The target was a HIRAN domain-containing protein from Alphaproteobacteria.

Target sequence: MLPQGPAPIKRRGLLAGLAGLAGGLIAPRATQAAAAPSAPILLLESQVAGTAYYDAGKLLKGLSPGQRLTLRRQPDNRHDGLAIEVLVPDAGKLGYVPRIHNQPLARLMDAGKVLHAEVLALTPQEWEKVRIQVWMAG

Starting nanobody, numbered sequentially along the chain: EVQLVESGGGLVQAGGSLGLSCSASGLTFSDALLGWYRQAPGKQREFVARITPDGITKYADTVKGRFTISRDNAKNTVYLQMNSLKPEDTAVYYCSSVGPGELAYWGQGTLVTVSS

Modelled complex:
């Protein structure tokens, strides 16, 4: 039911003298935006922190842009209780979601949301060797 | 704010030696991986050496046996001792640090020029 407060019904129009005709006047069907599965919600594009620290260079040979990665919460990390590991499935640890970016993502994961990650780019000549994007289903 | 400040650069003759140091502030130094990179004019920055919190070192092949990285956690300082210098070692040398879960920080660099 719409606002109360009457927007006073116009005296006329579909309204003039025809107040009882429900259903005979077809408003354009509200095209609700299709409730299709929502597009993924991009949460972060970032370098993976610490790839040199964890000797991730050996893993780079097996990576390509678009490859899926696993995010894993590490709440017992003694340096950062919001830590999120970035893993190559079945191969090993690349590093972490950077501490400067990790709080909202960690809170989402701790609330049960599934976050997805994939390789966006490889930068093997730099200290941070992998860029990723992180998203969730809409 | 993290700050890394390199010093010790200068002009040295081929075959000579030079010690670089890098003072760090604004970070937990004892947990950091520390390293040195260098960039010659017109070239990409390249890895030189790194040292883990536990003292494990790694070197680029081009400097092995000539350069030594070390760290002094009490002084928040990382060092690069460079011996048997060659003209191709001429570059701006950058100190870098990265902690667990942090992006790397970089100093402004110190110029080393090796004359023949």
């Amino acid at each position: 039911m719409l606002p109360q407060g009457p927007a006073p019904i116009k005296r006329r129009g579909l309204l003039a003298g025809l107040a009882g005709l429900a259903g005979g006047l077809i408003a354009p069907r509200a095209t609700q935006a299709a409730a299709a599965p929502s597009a993924p919600i991009l949460l972060l594009e970032s370098q993976v922190a610490g790839t040199a620290y964890y000797d991730a260079g050996k893993l780079l040979k097996g990576l390509s842009p678009g490859q899926r990665l696993t995010l894993r919460r590490q709440p017992d990390n003694r340096h950062d209780g919001l830590a999120i590991e970035v893993l190559v499935p079945d191969a090993g640890k690349l590093g972490y979601v950077p501490r400067i970016h990790n709080q909202p993502l960690a809170r989402l994961m701790d609330a049960g949301k599934v976050l997805h990650a994939e390789v966006l780019a490889l930068t093997p000549q730099e200290w941070e060797k992998v860029r990723i994007q992180v998203w969730m289903a809409g | 704010e993290v700050q890394l400040v390199e010093s010790g650069g200068g002009l040295v003759q081929a075959g000579g030696s030079l010690g670089l140091s890098c003072s760090a502030s604004g970070l937990t130094f004892s947990d950091a991986l520390l390293g040195w990179y260098r960039q010659a004019p017109g070239k990409q920055r390249e890895f030189v050496a790194r040292i883990t919190p536990d003292g494990i070192t790694k070197y680029a092949d081009t400097v092995k046996g000539r350069f030594t990285i070390s760290r002094d956690n009490a002084k928040n300082t990382v060092y690069l001792q460079m011996n048997s210098l060659k003209p191709e070692d001429t570059a701006v040398y950058y100190c870098s640090s990265v902690g667990p879960g942090e992006l790397a920080y970089w100093g402004q660099g110190t110029l080393v020029t090796v004359s023949s």

All structures and binding outcomes here were computed predictions rather than measurements.

## Trial 1: position 103

The first swap was leucine 103 to phenylalanine, in the binder's CDR3. Leu103 lay against the target's Gln47, Ala49, Pro98 and Glu128. The variant's predicted affinity was roughly maintained. The ring met the same four residues, but the pose shifted. Binder Asp31 gained a salt bridge with target Arg78 and binder Val98 reached target Tyr53, while binder Leu33, Ser96 and Val98 lost their packing against target Trp127. These changes may have cancelled out, and the starting design remained the reference.

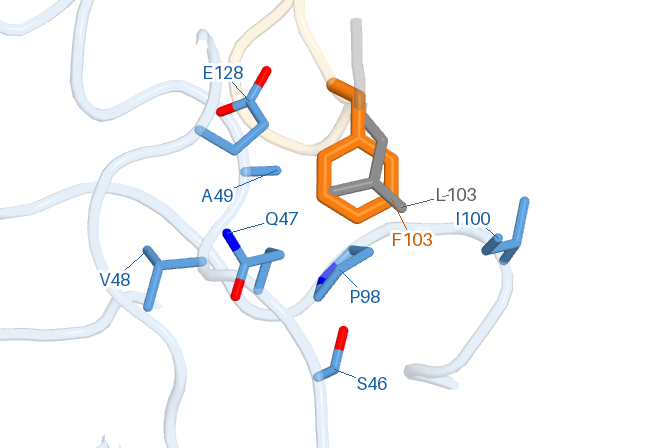
Leucine 103 to phenylalanine near target Gln47, Ala49, Pro98 and Glu128, with the old side chain gray, the new one orange and target residues blue. Only one of the repeated predictions is pictured each time, with dashes for its possible hydrogen bonds; a bond that most other predictions lack is treated as absent in the text.

## Trial 2: position 31

In CDR1, where Asp31 rested against the target's His79, the swap was aspartate 31 to glutamate. Predicted affinity turned out higher. Glu31 made a backbone hydrogen bond to target Tyr53, and binder Arg50 came up against target Trp127. Since the charge was unchanged, the longer side chain may have helped by letting the binder settle differently. This variant became the reference.

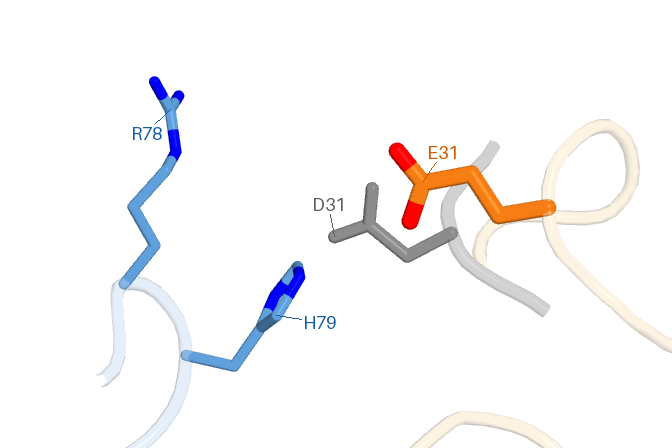
Aspartate 31 to glutamate, with target Arg78 and His79.

## Trial 3: positions 35 and 50

Glycine 35 to serine in CDR1 was paired with arginine 50 to asparagine in CDR2. Gly35 only grazed the target's Trp127, whereas Arg50 leaned on it. So edited, the binder was predicted to bind less strongly. No reliable pose emerged. Asparagine may have been too short to reach the indole ring, or serine may have crowded it. Neither swap was kept.

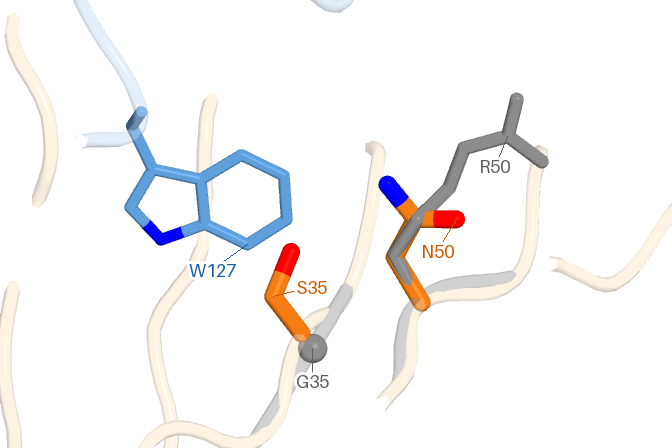
Glycine 35 to serine and arginine 50 to asparagine near target Trp127, overlaid on the reference pose.

## Trial 4: positions 33 and 104

This trial combined leucine 33 to tyrosine in CDR1 with alanine 104 to tyrosine in CDR3. Leu33 contacted the target's Ala52, Tyr53 and Trp127, while Ala104 touched Trp127 and made a backbone hydrogen bond to Glu128. The variant was predicted to engage the target far less strongly than the reference did. Its placement was uncertain. Either new ring could have overfilled the space around Trp127, and both were discarded.

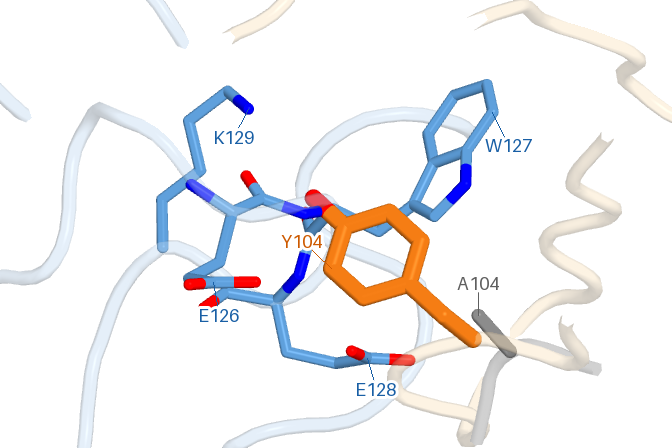
Alanine 104 to tyrosine near target Glu126, Trp127 and Glu128, overlaid on the reference pose.

## Trial 5: position 96

Next came serine 96 to arginine, at the base of CDR3. Ser96 both touched and hydrogen-bonded to the target's Trp127. Predicted association was heavily disfavored relative to the reference, which was retained. The variant had no dependable pose. A long, charged side chain probably could not fit where a small hydroxyl group had met the tryptophan.

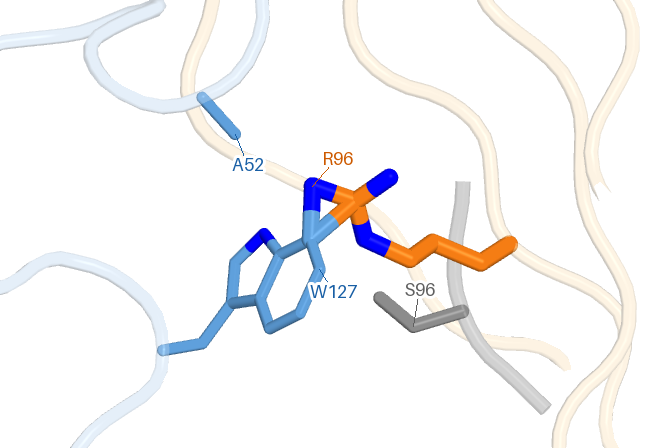
Serine 96 to arginine, with target Ala52 and Trp127.

## Trial 6: positions 35 and 103

Glycine 35 to alanine was tried together with leucine 103 to phenylalanine. Gly35 lay at the fringe of target Trp127, and Leu103 against target Gln47, Ala49, Pro98 and Glu128. Predicted affinity decreased sharply, and the binding geometry was unresolved. Phe103 had been tolerated in the starting design, so suspicion fell on the methyl group added near Trp127, although Ala35 was never tested alone. The pair was dropped.

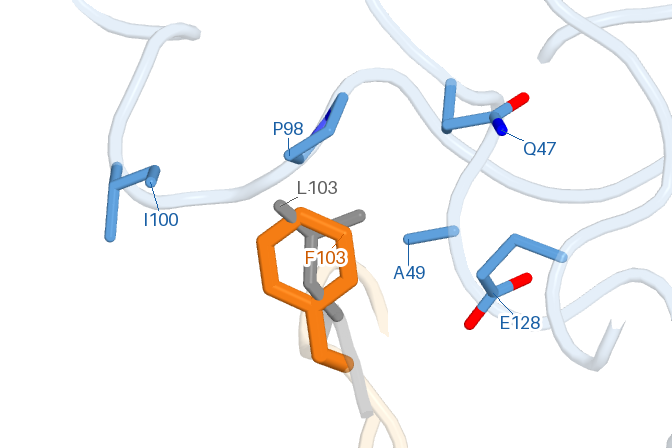
Leucine 103 to phenylalanine, with target Gln47, Ala49, Pro98, Ile100 and Glu128.

## Trial 7: position 33

The swap leucine 33 to valine altered the CDR1 side chain that spanned the target's Ala52, Tyr53 and Trp127. Computed affinity came out lower, without a trustworthy pose. Valine is also hydrophobic, but it is shorter and branches nearer the backbone, so it probably could not bridge the two aromatic rings. Leu33 stayed.

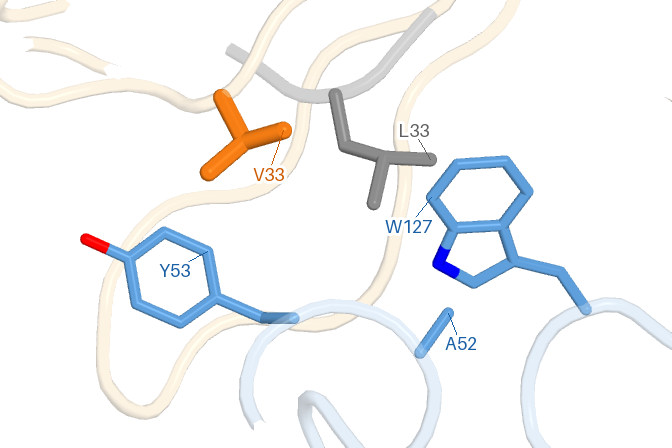
Leucine 33 to valine, with target Ala52, Tyr53 and Trp127.

## Trial 8: positions 33 and 34

Leucine 33 to arginine was combined with leucine 34 to tryptophan. Leu33 sat among target Ala52, Tyr53 and Trp127, while Leu34 only brushed Trp127. With these swaps, the binder was expected to bind much less strongly. It could not be placed with confidence. A charge in a hydrophobic contact could explain this, as could tryptophan's bulk disturbing the nanobody's core. The reference was unchanged.

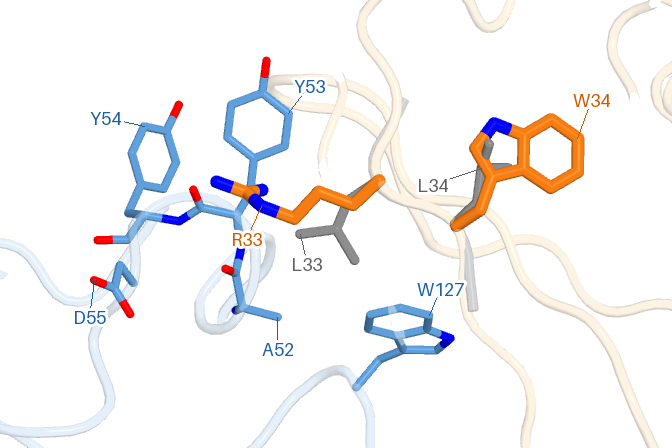
Leucine 33 to arginine and leucine 34 to tryptophan near target Ala52, Tyr53 and Trp127, overlaid on the reference pose.

## Trial 9: position 34

Leucine 34 to glutamine changed a CDR1 residue with only a glancing contact to target Trp127. In the prediction, the variant engaged the target about as strongly as the reference did. Gln34 was just as marginal a contact, suggesting that this side chain contributed little directly. The swap was not carried forward.

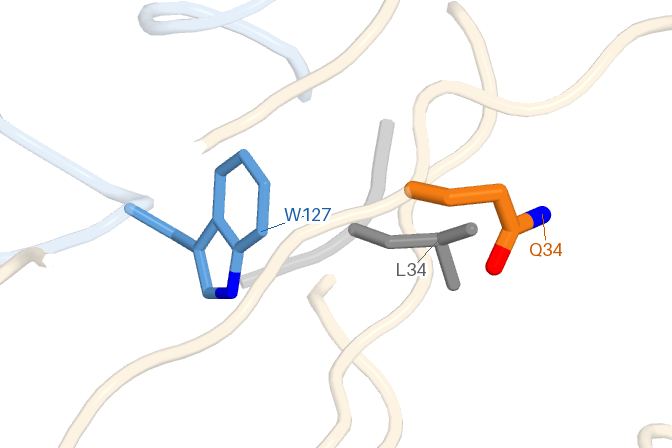
Leucine 34 to glutamine, with target Trp127.

## Trial 10: position 104

Alanine 104 to glycine removed a CDR3 methyl group. Ala104 had rested on target Trp127 and formed a backbone hydrogen bond to target Glu128. Modelled association was disfavored relative to the reference, and the pose became uncertain. Glycine could still form such a bond, so lost packing or a floppier backbone was the likelier cause. Ala104 was retained.

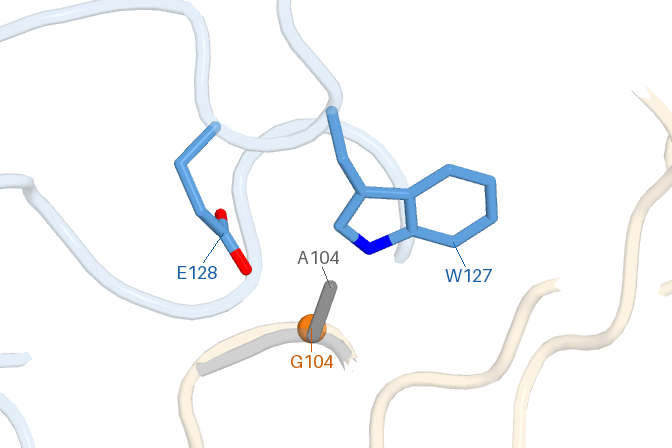
Alanine 104 to glycine, with target Trp127 and Glu128.

## Trial 11: position 98

Another CDR3 residue lying against target Trp127 was changed by valine 98 to alanine. The variant's predicted affinity increased. Ala98 still met the tryptophan, while binder Arg50 lost its contact there. The contacts did not explain the gain, though a smaller side chain may have eased crowding. This design became the reference.

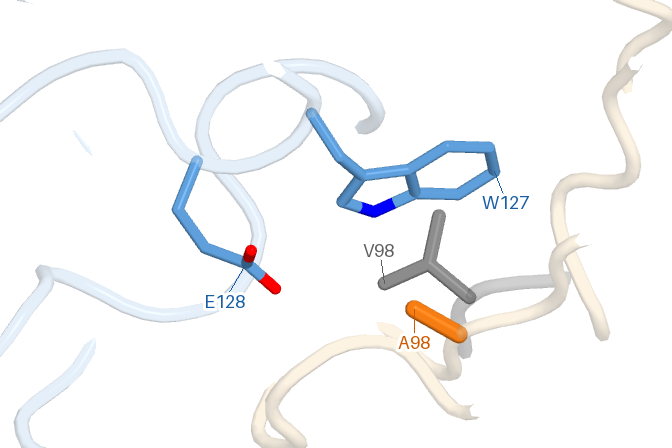
Valine 98 to alanine, with target Trp127 and Glu128.

## Trial 12: positions 101 and 102

Two neighboring CDR3 swaps came together, glycine 101 to valine and glutamate 102 to aspartate. Gly101 shared a backbone-to-backbone hydrogen bond with target Arg99, and Glu102 only skimmed target Ala49, Gly50, Arg99 and Glu128. Predicted affinity proved higher.

Val101 kept the backbone bond and added packing against target His79 and Tyr96, while Asp102 formed a salt bridge with target Arg99. Binder Ser96 and Pro100 gained hydrogen bonds to target Trp127 and Tyr54, respectively, although binder Pro53 left target Tyr53. The added nonpolar surface and the better-placed charge could each have helped, and both swaps entered the reference.

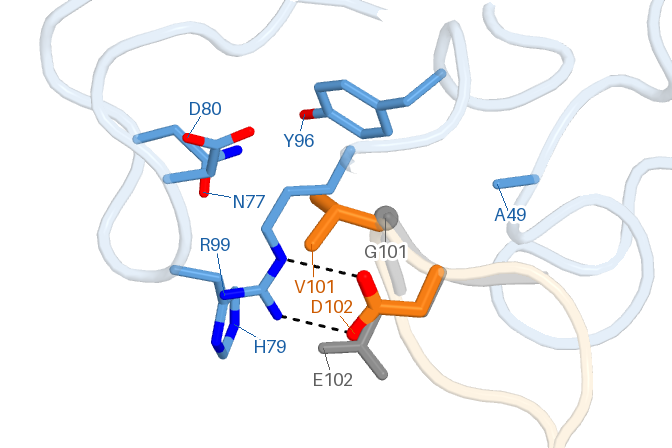
Glycine 101 to valine and glutamate 102 to aspartate, with target His79, Tyr96 and Arg99.

## Trial 13: position 103

Leucine 103 to arginine revisited the CDR3 contact with target Gln47, Ala49, Pro98 and Glu128. Edited this way, the binder was predicted to bind less strongly. Arg103 left those residues for target Ile100 and formed no salt bridge with Glu128, against which binder Ala104 now packed. Since phenylalanine had occupied the original patch, the site seemed to prefer a nonpolar group. Leu103 stayed.

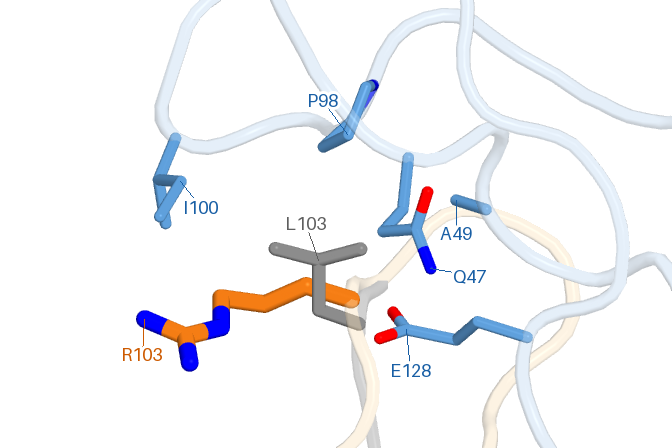
Leucine 103 to arginine, with target Gln47, Ala49, Pro98, Ile100 and Glu128.

## Trial 14: position 100

In CDR3, the swap was proline 100 to isoleucine. Pro100 contacted the target's Tyr53, Tyr54 and His79, with a backbone hydrogen bond to Tyr54. The variant was modelled to engage the target more strongly than the reference did.

Binder Ile100 still lay against target Tyr53 and His79, but gave up Tyr54 and paired its backbone with that of target Gly50. Binder Leu33 and Ala98 gained backbone hydrogen bonds to target Tyr53, which Ala98 also packed against, while binder Leu103 lost target Ala49. Replacing proline frees a backbone NH and relaxes the loop's geometry, which plausibly allowed these bonds. The swap joined the reference.

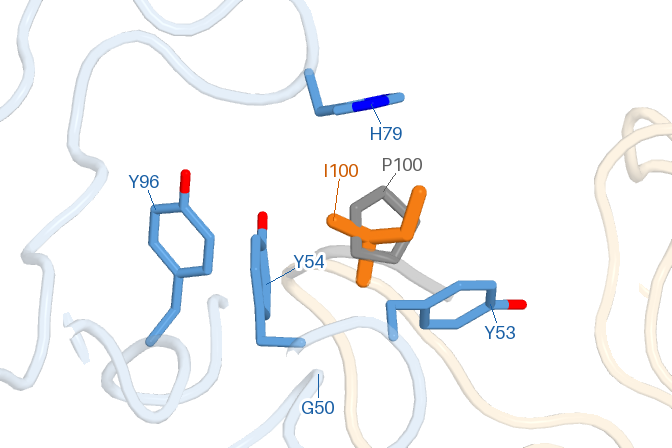
Proline 100 to isoleucine, with target Gly50, Tyr53, Tyr54 and His79.

## Trial 15: positions 34 and 102

Leucine 34 to methionine in CDR1 accompanied aspartate 102 to tyrosine in CDR3. Leu34 scarcely reached target Trp127, whereas Asp102 lay against target Arg99 in a salt bridge. Predicted association was strongly disfavored relative to the reference, and no convincing pose was found. Position 34 had tolerated glutamine, so trading the salt bridge for a bulky ring was the likelier cause, though it was not isolated. Both swaps were dropped.

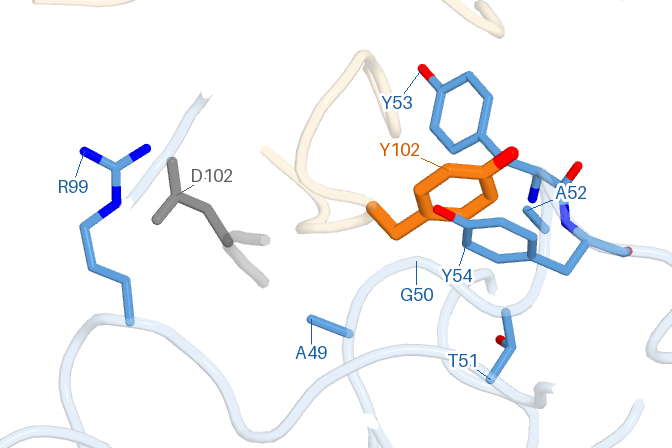
Aspartate 102 to tyrosine near target Gly50, Tyr53 and Arg99, overlaid on the reference pose.

## The resulting design

The best design came from trial 14 and carried Glu31, Ala98, Ile100, Val101 and Asp102. It had a confidently modelled interface and was predicted to bind far more strongly than the starting nanobody.

Final sequence: EVQLVESGGGLVQAGGSLGLSCSASGLTFSEALLGWYRQAPGKQREFVARITPDGITKYADTVKGRFTISRDNAKNTVYLQMNSLKPEDTAVYYCSSAGIVDLAYWGQGTLVTVSS

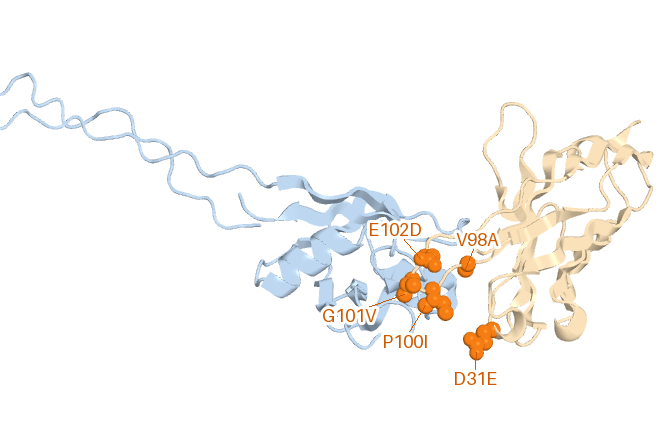
The final complex, with the target pale blue, the binder pale orange and side chains that differ from the start as orange spheres.

The predictions favored a close fit around the target's Trp127. The binder enclosed it with Leu33, Arg50 and the framework aromatics Tyr37 and Trp106, together with small side chains at Ser96, Ala98 and Ala104. Leucine suited position 33, where it also reached target Ala52 and Tyr53. Glutamate was preferred to aspartate at 31, although it was not among the final design's main contacts.

Along CDR3, the predictions favored backbone pairing with target Gly50 and Arg99, supported by branched hydrophobic residues at binder positions 100 and 101 against target Tyr53, His79 and Tyr96. The best design also had a short acidic side chain at 102 facing target Arg99, and a nonpolar one at 103 against target Gln47, Pro98 and Glu128.

The predictions argued against arginine at binder positions 96 or 103, and against shortening Leu33 or Ala104. On the weaker evidence of paired swaps, they also discouraged replacing Gly35, Arg50 or Asp102, or adding bulky rings around the target's Trp127.